# Fitting antibody side chains to a ferredoxin-type domain

This site on a 4Fe-4S ferredoxin-type domain-containing protein from Thermococci posed an awkward chemical problem. An antibody Fv had to fit a cysteine-bearing loop with exposed backbone groups, beside a surface where acidic and basic side chains lay close together.

Target: MLKESLCIGCGICAKACPFNAISIFEEEVRKIVFEPAKCGECEYECNDACPTHAIDGKPDDATLLFEYAHCARCGKKLKHVLKEAEYLSKKLESMGEDSQIAYLCDECKRKKIFDVATKYEGYLG

Starting Fv: VH: QVQLVQSGAEVKKPGASVKVSCKAFGYTFTDYDMHWVRQAPGQGLEWVGWISKDNGEARYAQKFQGRVTMTRDTSISTAYMELSRLRSDDTAVYYCARLSTGEYFYFDSWGQGTMVTVSS VL: DIQMTQSPSSVSASVGDRVTIACQASQYINKYLNWYQQRPGKAPQLLIYAASTLQSGVPSRFSGSGSGTDFTLTINSLQPEDFATYYCQQTFHFFYTFGGGTKLEIK

Modelled complex:
């Protein structure tokens, strides 16, 4: 069973499947294809790999589409899809970290860290 | 102090182009991104696009894609917005706005606005 | 794109009144919510950033609150210069979007 509302589009389950019953396609959107007809005898590696427990037992036959996130500073397309970035953002917030980092490209992350440090140095100086 | 001074009002016919300038004073121009926002008469604020402080890369709202170009001349601390194939619903006041730095993003300084009127 | 829904679209009030303006984001935006004041014929001016932080020089009768998706601007003891249009703006996601505005008019 596949609980689509819990799926964040991370694709970790595809890497965990020993039978390649789950495929990822990186196109204009991320596409994740669940083909339970390809399932064999396994230890439900896809279930254990799912960070949101969206898979319970054998997944349903499904194709899910996920839009990519864009950098909040420069608009560059990110490697993470929107639902994945939201999940990471909430985890960062729970740890007391800057949650917007989940929506920044690597270059803009570095710029934000530098800008914050420079602003505090100017204040103290 | 920080000041953004825009070019004067423009009257254009449909199908023409307009180029609005925004000259920065009182800060290091290349330290801050610039954004453009427009406001049709009696309407709200509409984000048009952004130009990077680092390399002059620009990105635009989907509605303007293919009709707007944002550029800059760092030697004179000036940003530009050019809008082509003008139509009557492009009649608006166009603002430049400087983006803050640090942890939070907001527009900490605005130009005075440039009225662009498109009429036949 | 994130939609910012502002309410009410207009409000009539008297000098000395307390007014509350709401802003709702279609998605989570943490505290990346800004408030701008625009007086007739003038450019917008920043009032509040990061949901609740007053910009330098803004009177203490202005306050902001909220996080996540629901935000408010409160003006205590309205003054004549406060009759203007107020806009919220999110900057958590690219394509920084504004609310539709709230026009505050003298009653």
């Amino acid at each position: 069973m596949l609980k689509e509302s819990l799926c964040i589009g991370c694709g970790i389950c595809a890497k965990a499947c020993p039978f390649n019953a789950i495929s990822i396609f990186e196109e204009e959107v991320r596409k994740i294809v669940f083909e339970p007809a390809k399932c064999g005898e396994c230890e439900y590696e896809c279930n254990d790999a799912c960070p949101t427990h969206a898979i319970d037992g054998k997944p349903d036959d499904a194709t899910l589409l996920f839009e990519y996130a864009h950098c909040a500073r420069c608009g560059k397309k990110l490697k993470h899809v929107l639902k994945e970035a939201e999940y990471l953002s909430k985890k960062l917030e729970s740890m007391g970290e800057d949650s917007q980092i989940a929506y920044l490209c690597d270059e803009c992350k570095r710029k934000k860290i530098f800008d914050v440090a420079t602003k505090y140095e100017g204040y103290l100086g | 102090q920080v000041q953004l001074v825009q070019s004067g009002a423009e009257v254009k016919k449909p199908g023409a182009s307009v180029k609005v300038s925004c000259k920065a004073f009182g800060y290091t121009f290349t330290d801050y991104d610039m954004h453009w926002v427009r406001q049709a008469p009696g309407q709200g604020l509409e984000w048009v696009g952004w130009i990077s402080k680092d390399n002059g890369e620009a990105r635009y709202a989907q509605k303007f894609q293919g009709r707007v170009t944002m550029t800059r001349d760092t030697s004179i601390s000036t940003a530009y917005m050019e809008l082509s194939r003008l139509r009557s619903d492009d009649t608006a006041v166009y603002y430049c706005a400087r983006l803050s730095t640090g942890e939070y993003f907001y527009f900490d300084s605005w130009g005075q606005g440039t009225m662009v009127t498109v009429s036949s | 794109d994130i939609q910012m829904t502002q309410s009410p679209s207009s409000v009539s009030a008297s000098v000395g009144d307390r007014v509350t303006i709401a802003c709702q984001a279609s998605q989570y935006i943490n505290k990346y919510l800004n408030w701008y004041q625009q007086r007739p014929g003038k450019a917008p001016q920043l009032l509040i950033y990061a949901a609740s932080t007053l910009q330098s020089g803004v009177p203490s009768r202005f306050s902001g609150s909220g996080s996540g998706t629901d935000f408010t601007l409160t003006i205590n003891s309205l003054q004549p210069e406060d009759f203007a249009t107020y806009y919220c703006q999110q900057t958590f996601h690219f394509f920084y979007t504004f609310g539709g505005g709230t026009k505050l008019e003298i009653k």

All structures and binding changes here were computed, and none was measured at the bench. H: and L: mark the antibody's heavy and light chains, target residues have no prefix, and numbering is sequential along each chain.

## Mutant 1: H:D33N, H:T101I and H:F105P

In the starting design, H:D33 formed a salt bridge with R73, H:T101 grazed D115 and K119, and H:F105 lay against R73 and Q100. With H:D33N, H:T101I and H:F105P, the predicted association seemed to deteriorate.

No reliable binding geometry emerged. Proline may have distorted CDR-H3, but the three effects could not be separated.

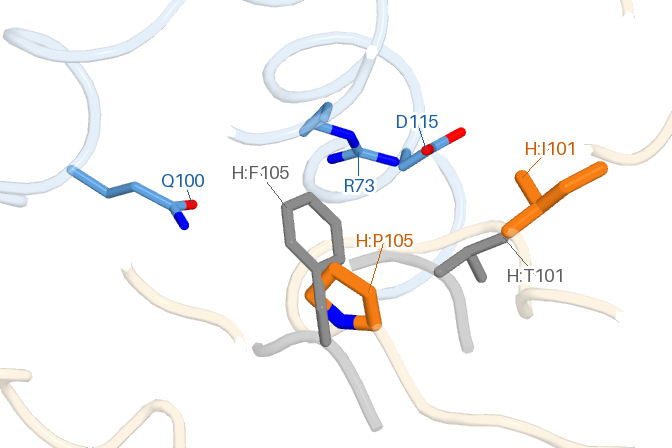
H:T101I and H:F105P near R73, Q100 and D115, with old side chains gray, new ones orange and target residues blue. Here and below, any dashes link polar atoms that lie close in one sampled model; the text goes by what most predictions agree on, which may be fewer bonds.

## Mutant 2: L:H93R

L:H93 rested on the target's Y103. The sequence containing L:H93R was predicted to bind about as tightly as the start, which was retained.

Arginine kept that contact, reached L82 and paired with E86. However, the pose shifted and the salt bridges from H:D33 to R73 and H:D54 to K111 disappeared, so gains and losses may have cancelled.

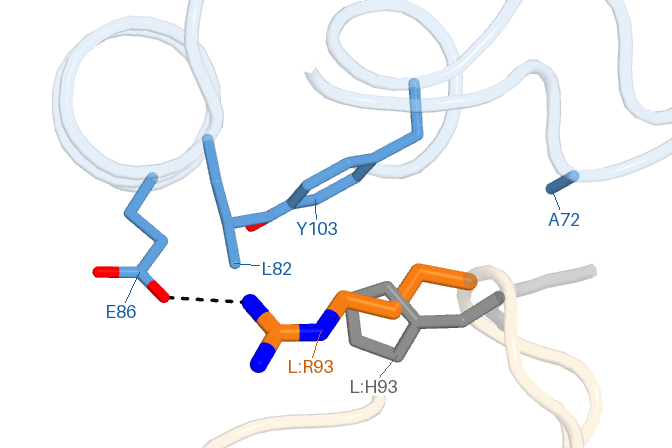
L:H93R with A72, L82, E86 and Y103.

## Mutant 3: H:E103D, H:F105V and L:F94L

H:E103 sat near the like-charged D98 and made a backbone hydrogen bond to K112. H:F105 covered R73 and Q100, while L:F94 spanned A72 through G75. Together, H:E103D, H:F105V and L:F94L gave a computed improvement on the start, and all were carried forward.

L:L94 contacted A72 and C74 and formed a backbone-to-backbone hydrogen bond with A72. H:V105 only brushed R73, H:D103 lay near another acid, D115, and H:D33 lost its salt bridge. Smaller side chains may have seated the loop better, though this mutant alone could not apportion credit.

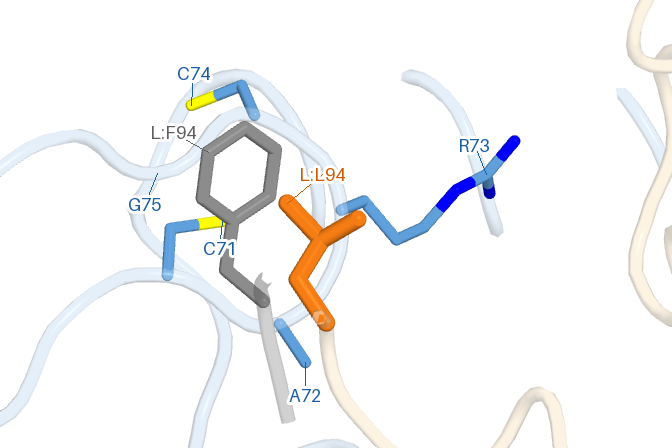
L:F94L beside the target loop from C71 to G75.

## Mutant 4: L:L94F

L:L94F restored phenylalanine where leucine had touched C74 and bonded to the A72 backbone. This substitution weakened predicted affinity relative to mutant 3.

The ring again covered A72 through G75, but the A72 hydrogen bond vanished, as did one from L:H93 to the H70 backbone. Leucine, which stayed, probably left more room for these polar groups to meet.

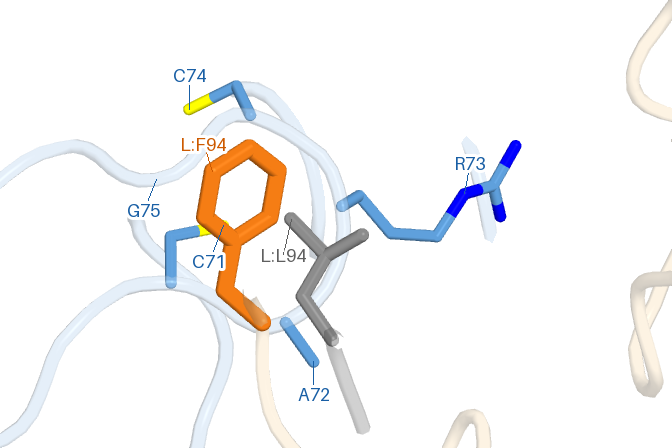
L:L94F with C71, A72, R73, C74 and G75.

## Mutant 5: L:F92V

L:F92, in CDR-L3, nestled against S99, Q100 and Y103, with its backbone bonded to Q100. Following L:F92V, the binder was expected to bind far less tightly than the best design so far.

The complex could not be modelled with confidence. A short, branched valine plausibly failed to fill the space the ring had occupied.

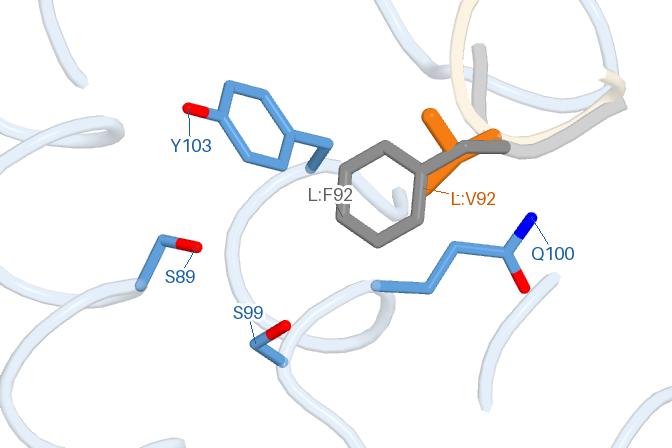
L:F92V laid onto the earlier design's pose, with S89, S99, Q100 and Y103.

## Mutant 6: L:Y32H

L:Y32, in CDR-L1, hydrogen-bonded to D98, Q100 and K112 and leaned on the first two. With L:Y32H, the modelled association seemed to hold, and mutant 3 remained the best design so far.

Histidine preserved the packing and the D98 bond, while the H:D103 backbone gained a bond to R73. A polar ring was apparently sufficient here.

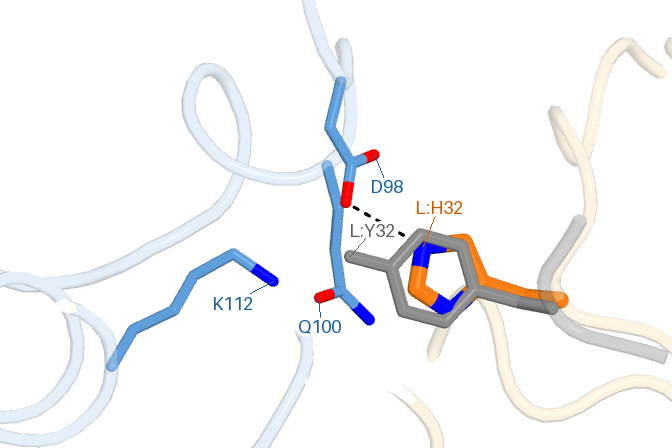
L:Y32H with D98, Q100 and K112.

## Mutant 7: H:D103A, L:Y32N and L:F92M

H:D103 lay near D115, while the L:Y32 and L:F92 rings both pressed on Q100. The sequence containing H:D103A, L:Y32N and L:F92M was predicted to bind more loosely.

H:A103 made backbone bonds to R73 and D115, but L:N32 scarcely reached Q100 and K112. L:M92 kept Q100 and Y103 while losing S99. Reduced aromatic packing was a plausible cause, although no substitution was isolated.

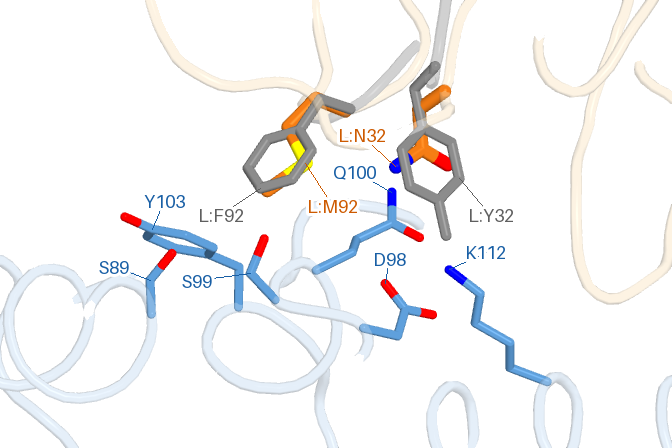
L:F92M and L:Y32N with S89, D98, S99, Q100, Y103 and K112.

## Mutant 8: H:V105A

H:V105, in CDR-H3, made only glancing contact with R73. H:V105A was a computed regression from the best design so far.

Alanine settled against R73, while L:H93 lost its H70 bond and A72 contact. The local contacts did not explain the decline, but valine may have served as a spacer that kept CDR-L3 aligned.

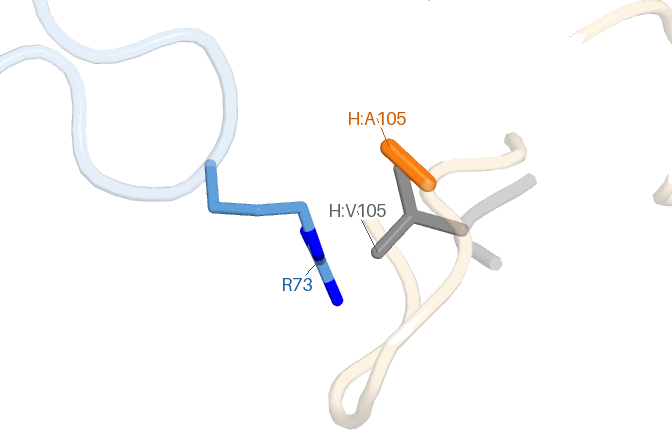
H:V105A beside R73, with the old binder laid onto the new pose.

## Mutant 9: L:H93R

L:H93R now replaced a histidine that bonded to the H70 backbone and touched A72 as well as Y103. The substitution lowered predicted affinity.

Arginine again reached L82 and E86, and it hydrogen-bonded to Y103. However, both the H70 bond and the bond from L:L94 to A72 were lost. The same substitution had been neutral in the starting design, probably because those bonds were not yet there to lose.

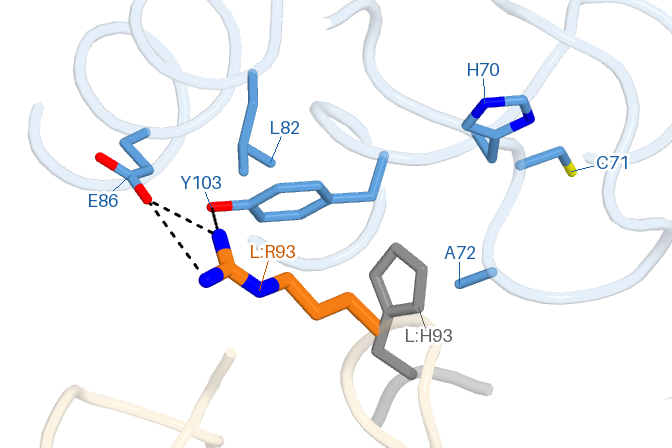
L:H93R with H70, C71, A72, L82, E86 and Y103.

## Mutant 10: H:G102K, L:Y32G and L:L94I

The H:G102 backbone bonded to R73, L:Y32 engaged D98, Q100 and K112, and L:L94 met A72 and C74. Following H:G102K, L:Y32G and L:L94I, the binder was expected to bind much less tightly.

There was no dependable pose to inspect. Crowding at the former glycine, loss of a ring and branching near the CDR-L3 backbone were all possible contributors.

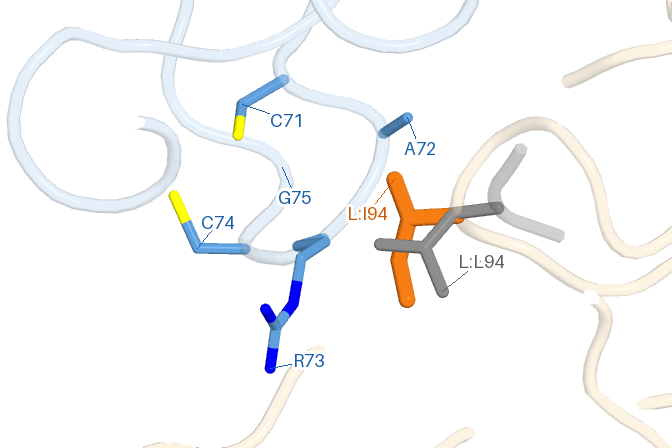
L:L94I with target residues C71 through G75.

## Mutant 11: H:D103Y

H:D103 still held its carboxylate close to that of D115. With H:D103Y, the predicted association seemed to improve on mutant 3, making this the best design so far.

Tyrosine lay against D98, K112 and V116, hydrogen-bonded to D98 and made a backbone bond to R73, though L:N30 lost its D98 bond. The gain likely came from exchanging charge repulsion for a neutral ring able to both pack and donate a hydrogen bond.

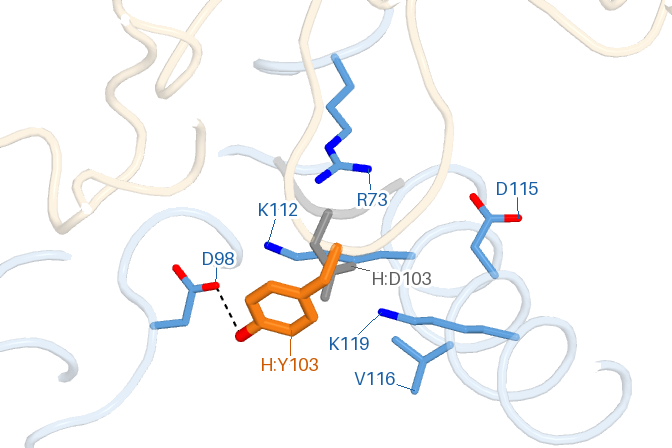
H:D103Y with R73, D98, K112, D115, V116 and K119.

## Mutant 12: H:K53N

H:K53, in CDR-H2, placed a positive charge near K111. The sequence containing H:K53N was predicted to bind more tightly than mutant 11 and was carried forward.

Asparagine made no persistent target contact. H:D31 and H:Y32 now touched V116 in place of H:Y103, and H:T101 bonded to D115 in place of H:G102. Relief of repulsion and this resettling apparently outweighed the loss of the salt bridge between H:D54 and K111.

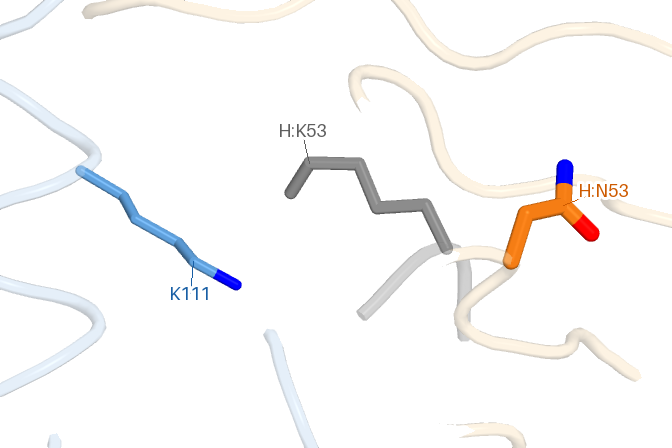
H:K53N with K111.

## Mutant 13: H:V105F

H:V105F put the starting ring back where valine had just skimmed R73. It sharply weakened predicted affinity relative to mutant 12.

Phenylalanine regained R73 and Q100, and the H:D33 salt bridge returned. But H:D31 and H:Y32 left V116, and H:R59 lost its bond to the C74 backbone. The extra bulk probably disturbed the wider fit.

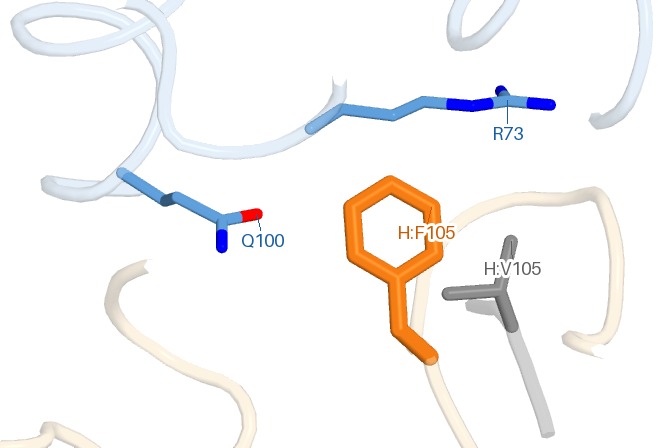
H:V105F with R73 and Q100.

## Mutant 14: H:Y103D, L:F92V and L:L94F

H:Y103 engaged D98 and K112, L:F92 covered S99, Q100 and Y103, and L:L94 lay along A72 to C74. Combining H:Y103D, L:F92V and L:L94F gave a modelled step back from the best design so far.

In a shifted pose, H:D103 made a backbone bond to Q100, L:V92 touched only Y103, and L:F94 contacted the loop without the A72 bond. Each new residue had fared worse in an earlier single-substitution comparison, so all may have contributed.

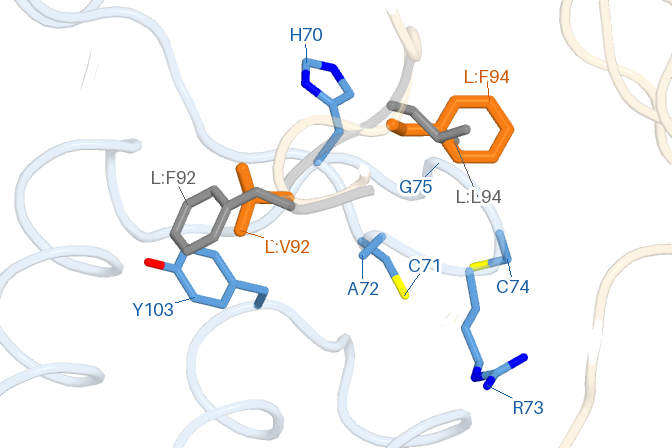
L:L94F and L:F92V with H70 through G75 and Y103, the old binder laid onto the new pose.

## The best design overall: H:K53N, H:E103Y, H:F105V and L:F94L

Mutant 12 ranked highest, with a confidently modelled interface and far better predicted binding than the start.

Final Fv: VH: QVQLVQSGAEVKKPGASVKVSCKAFGYTFTDYDMHWVRQAPGQGLEWVGWISNDNGEARYAQKFQGRVTMTRDTSISTAYMELSRLRSDDTAVYYCARLSTGYYVYFDSWGQGTMVTVSS VL: DIQMTQSPSSVSASVGDRVTIACQASQYINKYLNWYQQRPGKAPQLLIYAASTLQSGVPSRFSGSGSGTDFTLTINSLQPEDFATYYCQQTFHLFYTFGGGTKLEIK

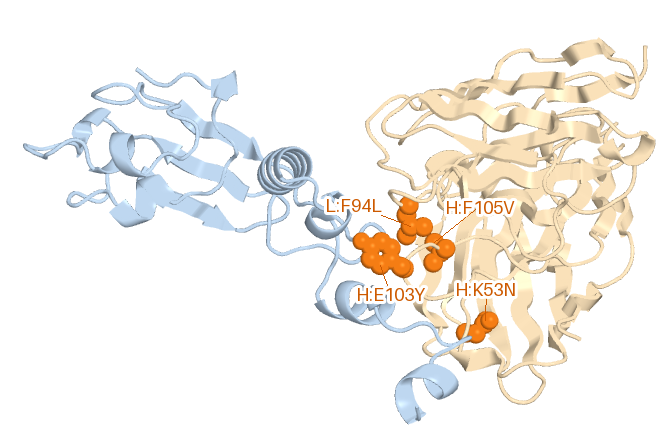
The whole final complex, with the target pale blue, the binder pale orange and side chains that differ from the start as orange spheres.

## What the predictions favored

On the light chain, the predictions favored leucine at L:94 and histidine at L:93, bonded to the target backbone at A72 and H70. Around Q100 they favored rings: phenylalanine at L:92 and either tyrosine or histidine at L:32.

On the heavy chain, they favored tyrosine at H:103 against D98 and K112, neutral asparagine at H:53, and mid-sized valine at H:105, which beat both alanine and phenylalanine. H:W50 and H:R59 also met the target loop, and H:D31, H:Y32 and H:T101 gathered around V116, although none of these was varied alone.

The things to avoid were like charges facing D115 or K111, a small side chain at L:92, and phenylalanine at L:94 or H:105. Added salt bridges brought no predicted benefit when they came at the cost of hydrogen bonds to the target loop's backbone.